The target is a bacteriophage CI repressor N-terminal domain-containing protein from Idiomarinaceae.

Target sequence: MSKSKDIGLTIEQVLQYARVASGLTRDVDVANWLGLGKSALNNWRTRGTIPYKTLIPILLEKGISLDWFFASGKHLRVPETLLTHHLGKDLEERSIAYKGEPIQLSKVAETLQYIQAIFARHGVEANEANMQLFLTVYESLSIEPELRAVTLERMAATLEAHSES

Starting minibinder sequence: SRHDYQLAHASRLAIGVAQDLTAEKQDLLAGTGSREDKAQYRREISALKRLTVKKQRMLAGAERRIREAEAQ

The predicted pose of the binder on its target:
């Protein structure tokens, strides 16, 4: 069973993102929207298999951002040269492709500033590993903002305590 | 690599924080009579458990890369 090569997604998260993208709630309706058989979603649950080869072309044809769908819990970098020449346009297009949860450049900047402020308050080193960890926690708790704030602050305080010993 | 050691260290601390918060929310859930508060605590506990699993996977990946480098 090598289907555990996941990118941090569970099959239930994939199904939820499909429901958000389609605006549909029933499995049979979501399967129909994807152009799949009505038992496809249940087969996915049973096997724990995410059918990337099937989903990617469908999402592209429907104009759904692959970043939003597959990488929403991960920190993604735009190449610096692309950012310099395409600031806002590339991210704006990704935001337009999302349904119900648009992602904009200003939100990315706000998230980074928020985390950097926490690092500054606690004297936490702003290295790539710490930033990667805090960003993934931020995304993972995005629908629980009060819990997110408490979790990130305590993580920073814990890192601070271990660095001062 | 230095990155992997730093990530493993930070991930271990994050897992501990998430587990501590989970236990704290479970205690609050057991001690509250408010239906609205209970619903909130249950949502938070679920989110923290999912976070814990995600960080355990991140830690395992970093540890694997460290072991592979040390086997050189």
């Amino acid at each position: 069973m090598s289907k555990s090569k996941d990118i941090g997604l569970t099959i239930e998260q994939v199904l939820q993102y499909a429901r958000v993208a389609s605006g549909l709630t029933r499995d049979v309706d979501v399967a129909n929207w994807l152009g799949l058989g009505k038992s496809a979603l249940n087969n996915w649950r049973t096997r724990g298999t995410i059918p990337y080869k099937t989903l990617i072309p469908i999402l592209l044809e429907k104009g759904i951002s692959l970043d939003w769908f597959f990488a929403s819990g991960k920190h993604l970098r735009v190449p610096e040269t692309l950012l310099t020449h395409h600031l806002g346009k590339d991210l704006e297009e990704r935001s337009i492709a999302y349904k119900g949860e648009p992602i904009q450049l200003s939100k990315v900047a706000e998230t980074l500033q928020y985390i950097q402020a926490i690092f500054a308050r606690h004297g936490v080193e702003a290295n790539e590993a710490n930033m990667q960890l805090f960003l993934t926690v931020y995304e993972s708790l995005s629908i629980e903002p009060e819990l997110r704030a408490v979790t990130l602050e305590r993580m920073a305080a814990t890192l601070e305590a271990h660095s001062e010993s | 690599s230095r990155h992997d050691y730093q990530l493993a260290h930070a991930s271990r601390l994050a897992i501990g924080v998430a587990q501590d918060l989970t236990a704290e929310k479970q205690d609050l859930l057991a001690g509250t009579g408010s239906r609205e508060d209970k619903a909130q605590y249950r949502r938070e506990i679920s989110a923290l458990k999912r976070l814990t699993v995600k960080k355990q996977r991140m830690l395992a990946g970093a540890e694997r890369r460290i072991r592979e480098a040390e086997a050189q």

The site is mostly helical and spans target residues Glu125 to His162. It combines nonpolar side chains, including Leu133, Val137, Leu141, Leu147 and Met155, with charged ones such as Glu128, Glu144 and Arg154. The 72-residue binder meets it with two helices. All structures here are computed, and every statement about binding is a prediction from a modeled interface, not a measurement.

## Design 1: Leu51Glu

Binder Leu51, in helix 2, packs against target Val137 and Leu141. With Leu51Glu, predicted binding is greatly reduced relative to the starting design. No reliable complex emerges, probably because a carboxylate is costly to bury against these nonpolar residues.

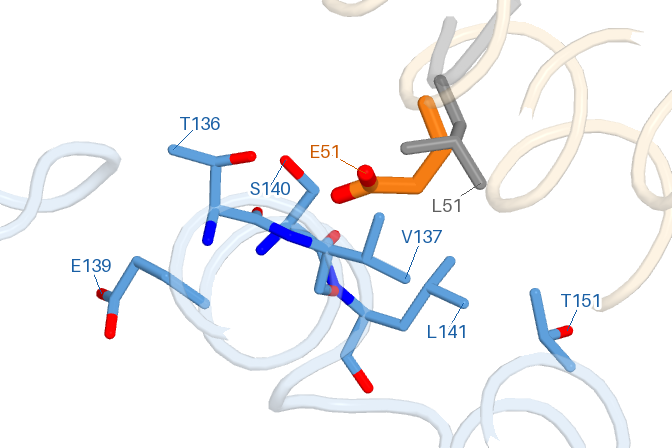
Leu51Glu overlaid on the earlier pose near target Val137 and Leu141, with the old side chain gray, the new one orange and target residues blue. Throughout, dashed lines are the polar contacts of just the one model drawn; only those that persist from model to model count as bonds in the text.

## Design 2: Ala14Ser and Leu21Glu

In binder helix 1, Ala14 sits against target Leu133 and Met155, and Leu21 against Thr151 and Arg154. The design ranks far worse than the start, and its placement is uncertain. Both replacements make packing positions polar, so either could be responsible.

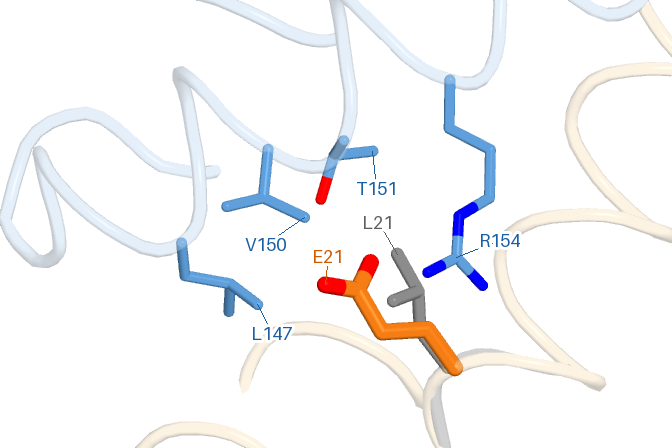
Leu21Glu on the earlier pose, near target Thr151 and Arg154.

## Design 3: Glu24Asp and Arg43Glu

Binder Glu24 (helix 1) forms a salt bridge with target Arg154, and binder Arg43 (helix 2) forms one with target Glu144. Predicted binding falls sharply, leaving no dependable pose. The shorter aspartate may not reach its partner, while Glu43 would face a like charge; the effects cannot be separated.

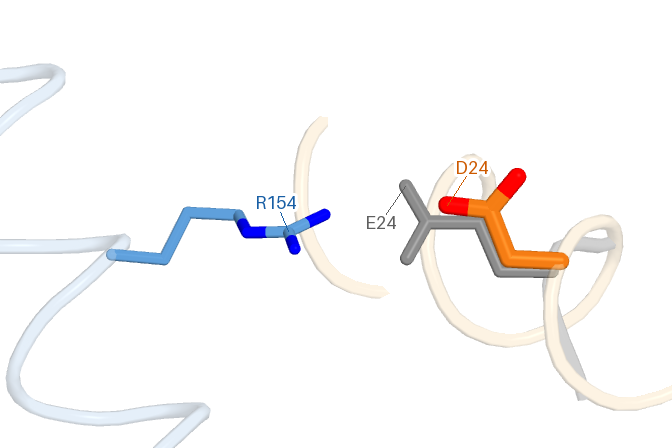
Glu24Asp on the earlier pose, with target Arg154.

## Design 4: Ser11Leu

Ser11, in binder helix 1, only grazes target Leu133. Leucine here greatly reduces predicted binding, and the binder finds no clear docking position. Although its neighbor is nonpolar, the larger side chain may simply lack room.

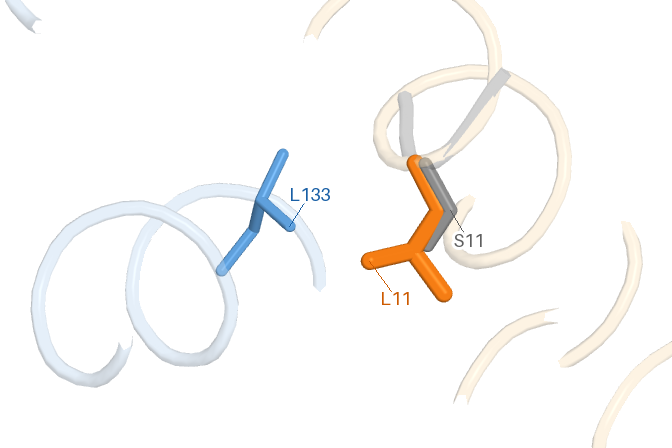
Ser11Leu on the earlier pose, beside target Leu133.

## Design 5: His3Arg

Near the start of helix 1, binder His3 packs against target Glu128 and Ala129 and hydrogen-bonds to Gln132. His3Arg ranks worse. Arginine trades those contacts for a salt bridge with Glu128. Binder Ala10 gains target Leu133, but binder Val17 loses Thr158 and Met58 loses Thr136, suggesting that the new charge pair comes at a cost to packing elsewhere.

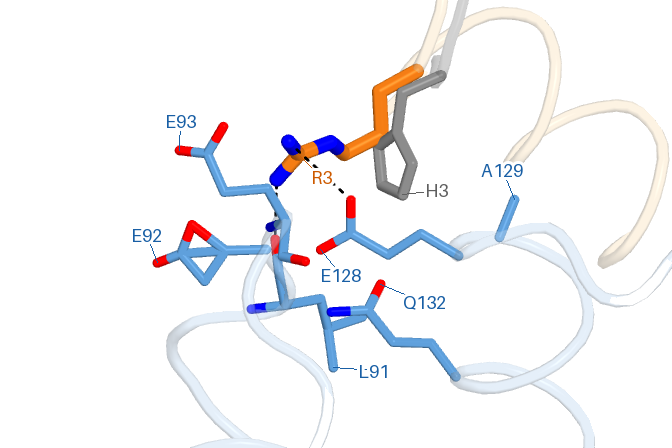
His3Arg with target Glu128, Ala129 and Gln132.

## Design 6: Ala47Leu

Binder Ala47, in helix 2, makes only glancing contact with target Leu141, Glu144 and Leu147. Predicted binding is improved, and Ala47Leu is carried forward in the current lead. Leucine packs against the target loop residues Ile143 and Glu144, likely covering surface that alanine is too short to reach.

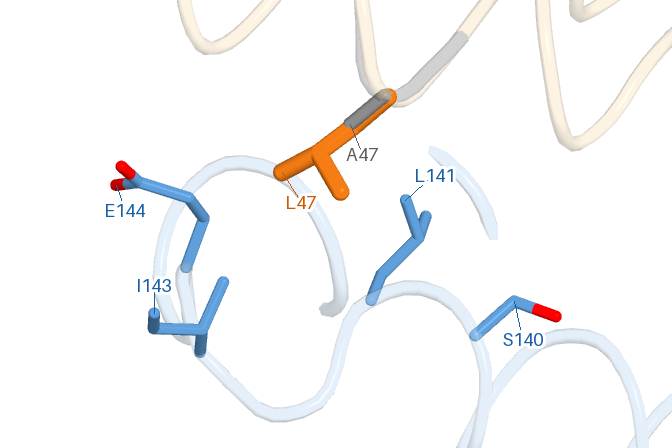
Ala47Leu near target Ile143 and Glu144, with the old binder laid onto the new pose.

## Design 7: Leu13Tyr and Leu21Gln

Leu13, in binder helix 1, rests on target Thr158, Leu159 and His162, while binder Leu21 contacts Thr151 and Arg154. This pair ranks far below the current lead and gives no trustworthy structure. Ring bulk at 13 or polarity at 21 could be the cause.

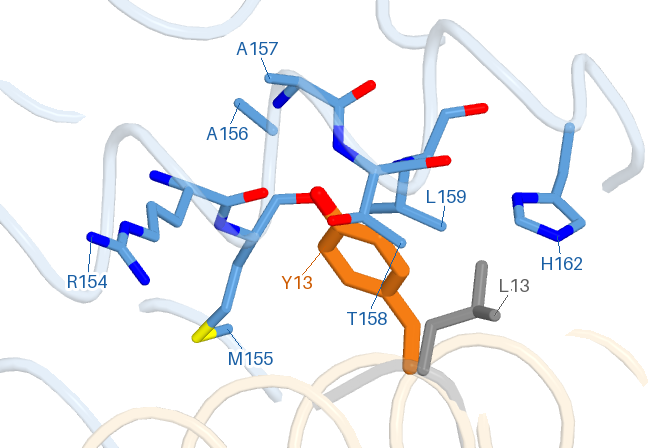
Leu13Tyr on the earlier pose, near target Thr158, Leu159 and His162.

## Design 8: Leu7Glu and Leu13Tyr

In the current lead, Leu7 of helix 1 packs against target Ala129 and Gln132, and Leu13 against Thr158, Leu159 and His162. Predicted binding is greatly reduced, with the pose unresolved. Tyr13 is shared with the previous design and is therefore suspect, but Glu7 also brings negative charge to an acidic part of the target.

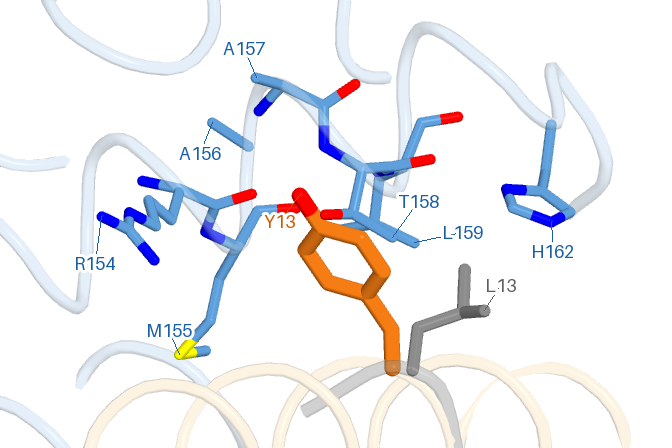
Leu13Tyr on the earlier pose, facing target residues Arg154 to Leu159 and His162.

## Design 9: Gln6Arg

Binder Gln6, in helix 1, brushes target Glu125, Asn127 and Ala129. Gln6Arg ranks much worse and cannot be placed with confidence. Arginine could in principle pair with Glu125, and the original light contacts do not explain the loss.

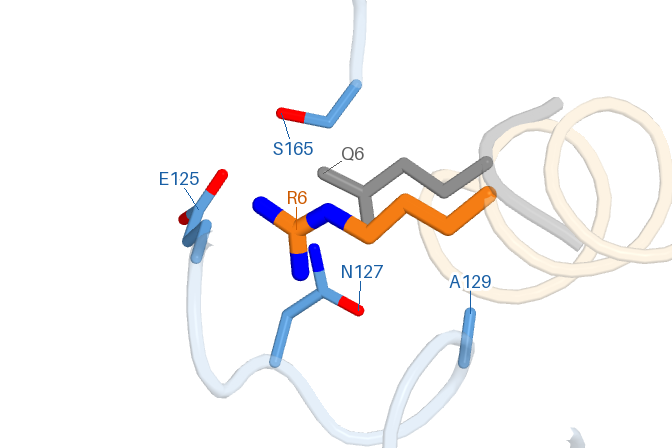
Gln6Arg on the earlier pose, near target Glu125, Asn127 and Ala129.

## Design 10: Leu7His and Leu51Ile

Binder Leu7 lies against target Ala129 and Gln132, and Leu51 against Val137. Together the replacements greatly reduce predicted binding, and no convincing complex forms. Histidine adds polarity, while isoleucine branches close to the backbone and suits a helix less well; either change may spoil the fit.

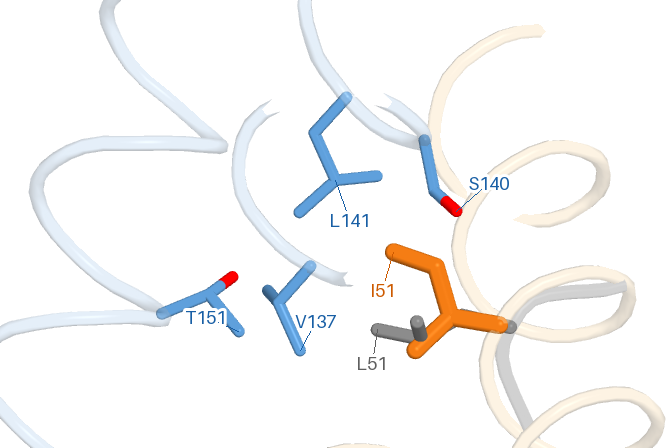
Leu51Ile on the earlier pose, near target Val137 and Leu141.

## Design 11: Val17Leu and Leu47Glu

Val17, in binder helix 1, packs against target Arg154, Met155 and Thr158, and binder Leu47 against Ile143 and Glu144. The result ranks far worse, without a reliable pose. Leu17 may crowd its neighbors, and Glu47 would replace nonpolar packing with a charge repelled by Glu144.

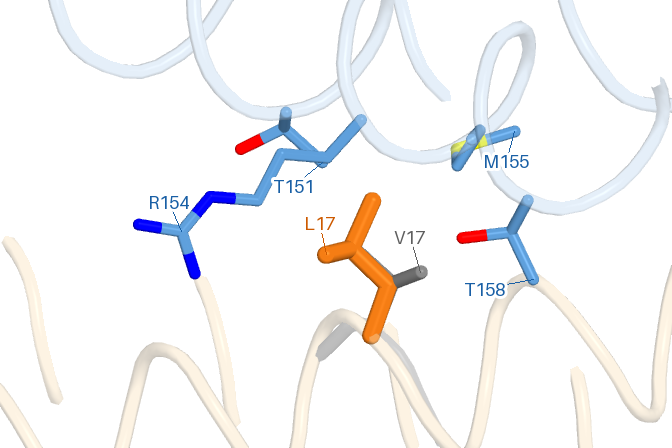
Val17Leu on the earlier pose, near target Arg154, Met155 and Thr158.

## Design 12: Arg43Ile

Binder Arg43 supplies the salt bridge to target Glu144. Replacing it with isoleucine alone greatly reduces predicted binding and leaves the docking uncertain. The positive charge probably matters, particularly since binder Glu44 also sits close to Glu144. This reading fits the Arg43Glu result in design 3.

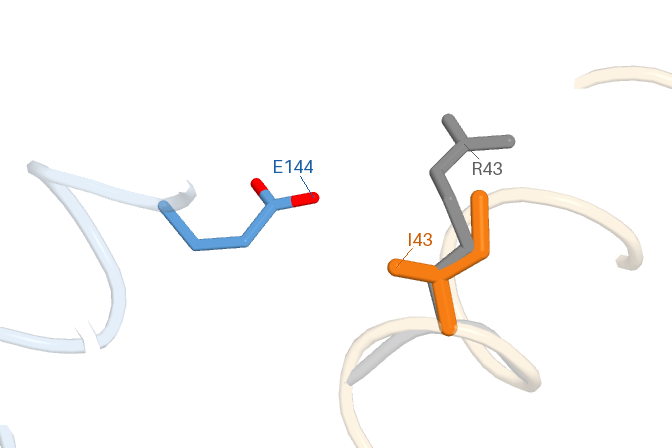
Arg43Ile on the earlier pose, with target Glu144.

## Design 13: His3Tyr and Leu51Phe

Binder His3 contacts target Glu128, Ala129 and Gln132, and Leu51 contacts Val137. The design ranks far worse. Tyr3 preserves the histidine's packing and hydrogen bond, and Phe51 extends to Ser140 and Leu141. Binder Ala10 gains target Leu133 and binder Leu47 gains Leu141, while Leu7 loses Ala129. These contacts offer no clear explanation for so large a drop.

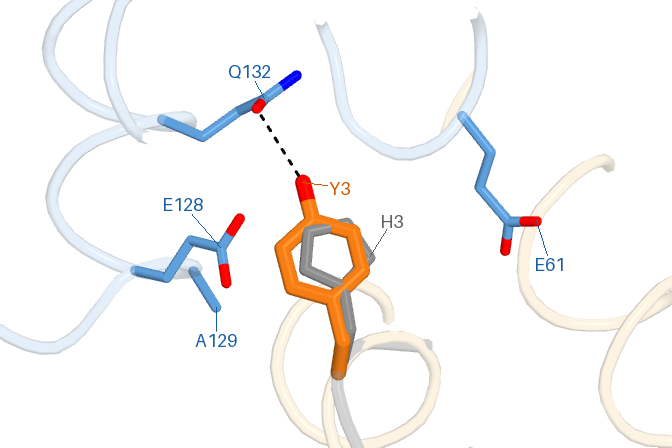
His3Tyr near target Glu128, Ala129 and Gln132, with the old binder laid onto the new pose.

## Design 14: Ser11Ala and Leu21Ile

Binder Ser11 lightly touches target Leu133, and Leu21 packs against Thr151 and Arg154. Predicted binding is much reduced. Ile21 keeps the same partners and Ala11 has no consistent contact, but the binder shifts and His3 loses its packing and hydrogen bond. Altered side-chain shape may change how helix 1 lies on the target.

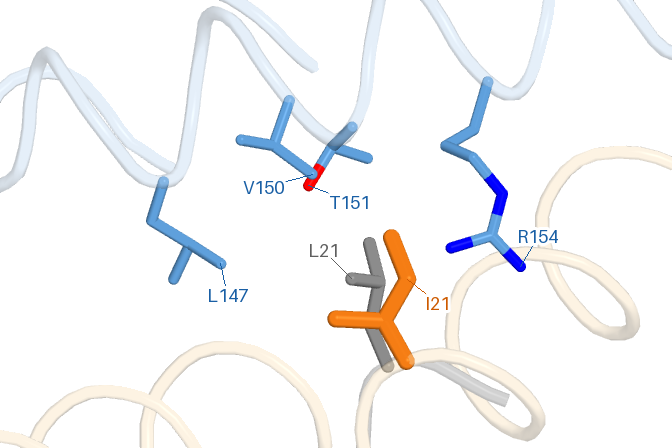
Leu21Ile with target Leu147, Val150, Thr151 and Arg154.

## Design 15: Leu21Met and Lys55Leu

Binder Leu21 contacts target Thr151 and Arg154, while Lys55, in helix 2, packs against Leu133 and hydrogen-bonds to Thr136. This design ranks better and becomes the current lead, adding both replacements to Ala47Leu.

Met21 retains the leucine's partners, and Leu55 only skims Leu133, Thr136, Val137 and Met155. Binder Lys54 now packs against Thr136 and hydrogen-bonds to Ser140, and binder Met58 reaches Leu133. Helix 2 may settle more favorably, although neither replacement can be credited alone.

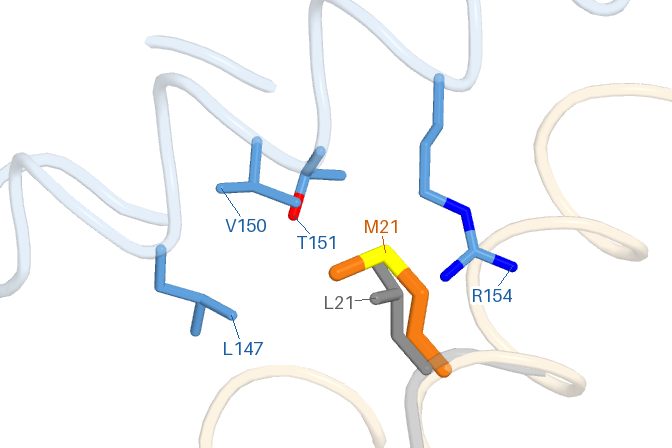
Leu21Met with target Leu147, Val150, Thr151 and Arg154.

## Design 16: Ser11Ala

Binder Ser11 still has just a slight contact with target Leu133. With alanine, predicted binding is essentially unchanged, and the replacement is not kept. The light contact persists, suggesting that small size matters more here than the hydroxyl. This also points toward Leu21Ile as the problem in design 14, though the background differs.

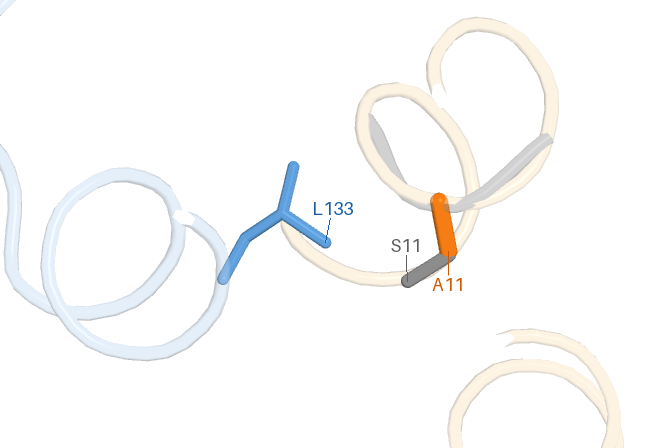
Ser11Ala beside target Leu133.

## Design 17: Leu51Tyr

In the current lead, binder Leu51 packs against target Val137 and Leu141. Leu51Tyr ranks worse. Tyrosine keeps both and reaches Thr151, but binder Met58 loses target Leu133. The ring may prop helix 2 out of position, consistent with a site that suits leucine's shape as well as its nonpolar character.

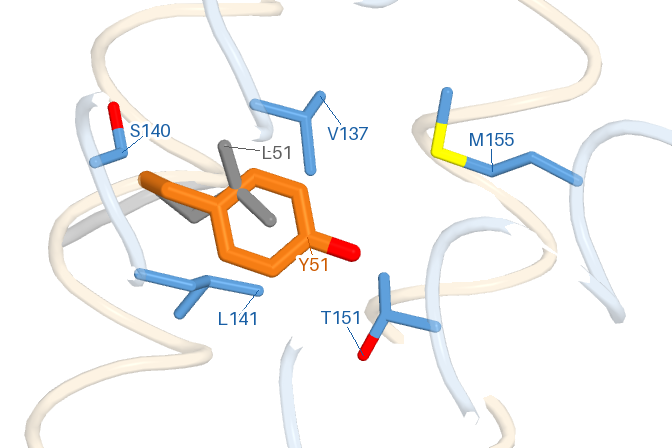
Leu51Tyr among target Val137, Leu141 and Thr151.

## Design 18: His3Asn

Binder His3 packs against target Glu128 and Ala129 and hydrogen-bonds to Gln132. His3Asn ranks about level with the current lead, which keeps histidine. Asparagine still packs against Glu128 and instead hydrogen-bonds to the Ala129 backbone, so the bond to Gln132 appears replaceable.

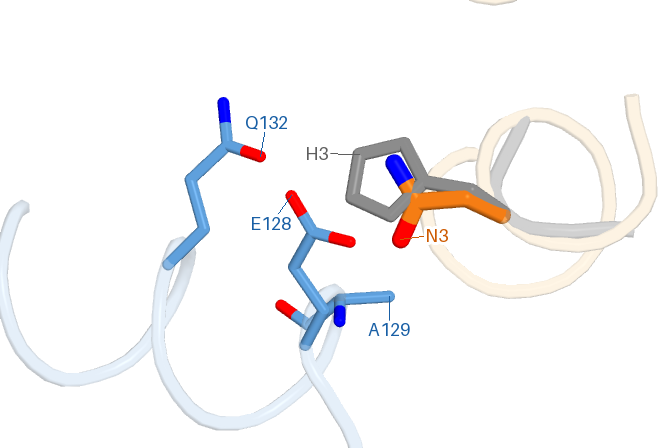
His3Asn with target Glu128, Ala129 and Gln132.

## Design 19: Val17Tyr and Asp20Tyr

In binder helix 1, Val17 packs against target Arg154, Met155 and Thr158, and Asp20 grazes Arg154. Predicted binding is greatly reduced. Tyr17 loses Thr158, Tyr20 finds no lasting partner, and binder Met21 loses Arg154. Added bulk may disturb the packing, and removing a negative charge near Arg154 could also contribute.

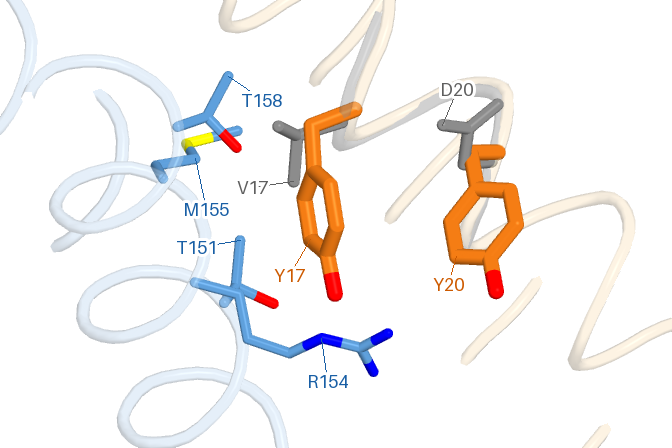
Val17Tyr and Asp20Tyr near target Arg154, Met155 and Thr158, with the old binder laid onto the new pose.

## The resulting binder

The best overall is design 15, carrying Leu21Met, Ala47Leu and Lys55Leu. It ranks far better than the start, and its interface is predicted with confidence.

Final sequence: SRHDYQLAHASRLAIGVAQDMTAEKQDLLAGTGSREDKAQYRREISLLKRLTVKLQRMLAGAERRIREAEAQ

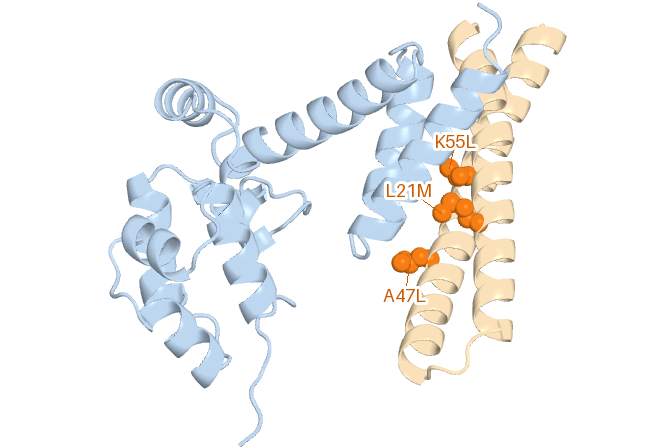
The final complex, with the target pale blue, the binder pale orange and side chains that differ from the start as orange spheres.

## What the target wants

The predictions favor closely fitted nonpolar side chains along both binder helices. In helix 1, Leu7 covers target Ala129 and Gln132, Leu13 covers Thr158, Leu159 and His162, and Ala14 meets Leu133 and Met155. Val17 and Met21 pack around Arg154. The evidence for these positions comes from paired replacements, so their individual requirements are less certain. Position 11 favors a small residue, and position 3 a compact polar one such as histidine or asparagine.

In helix 2, the predictions favor leucine at 47 against target Ile143, Glu144 and Leu147, and leucine at 51 against Val137 and Leu141. Leu55, favored together with Met21, accompanies contacts from binder Lys54 and Met58 around target Leu133, Thr136 and Ser140. Complementary charges flank this packing: binder Arg43 pairs with target Glu144 and, with less direct support, binder Glu24 with Arg154.

The predictions argue against charged or polar residues in the nonpolar core, loss of Arg43, arginine at 3 or 6, and extra bulk at 11 or 51. Aromatic rings at 13 and 17 are also suspect. A new contact appears worthwhile only when the rest of the interface stays seated.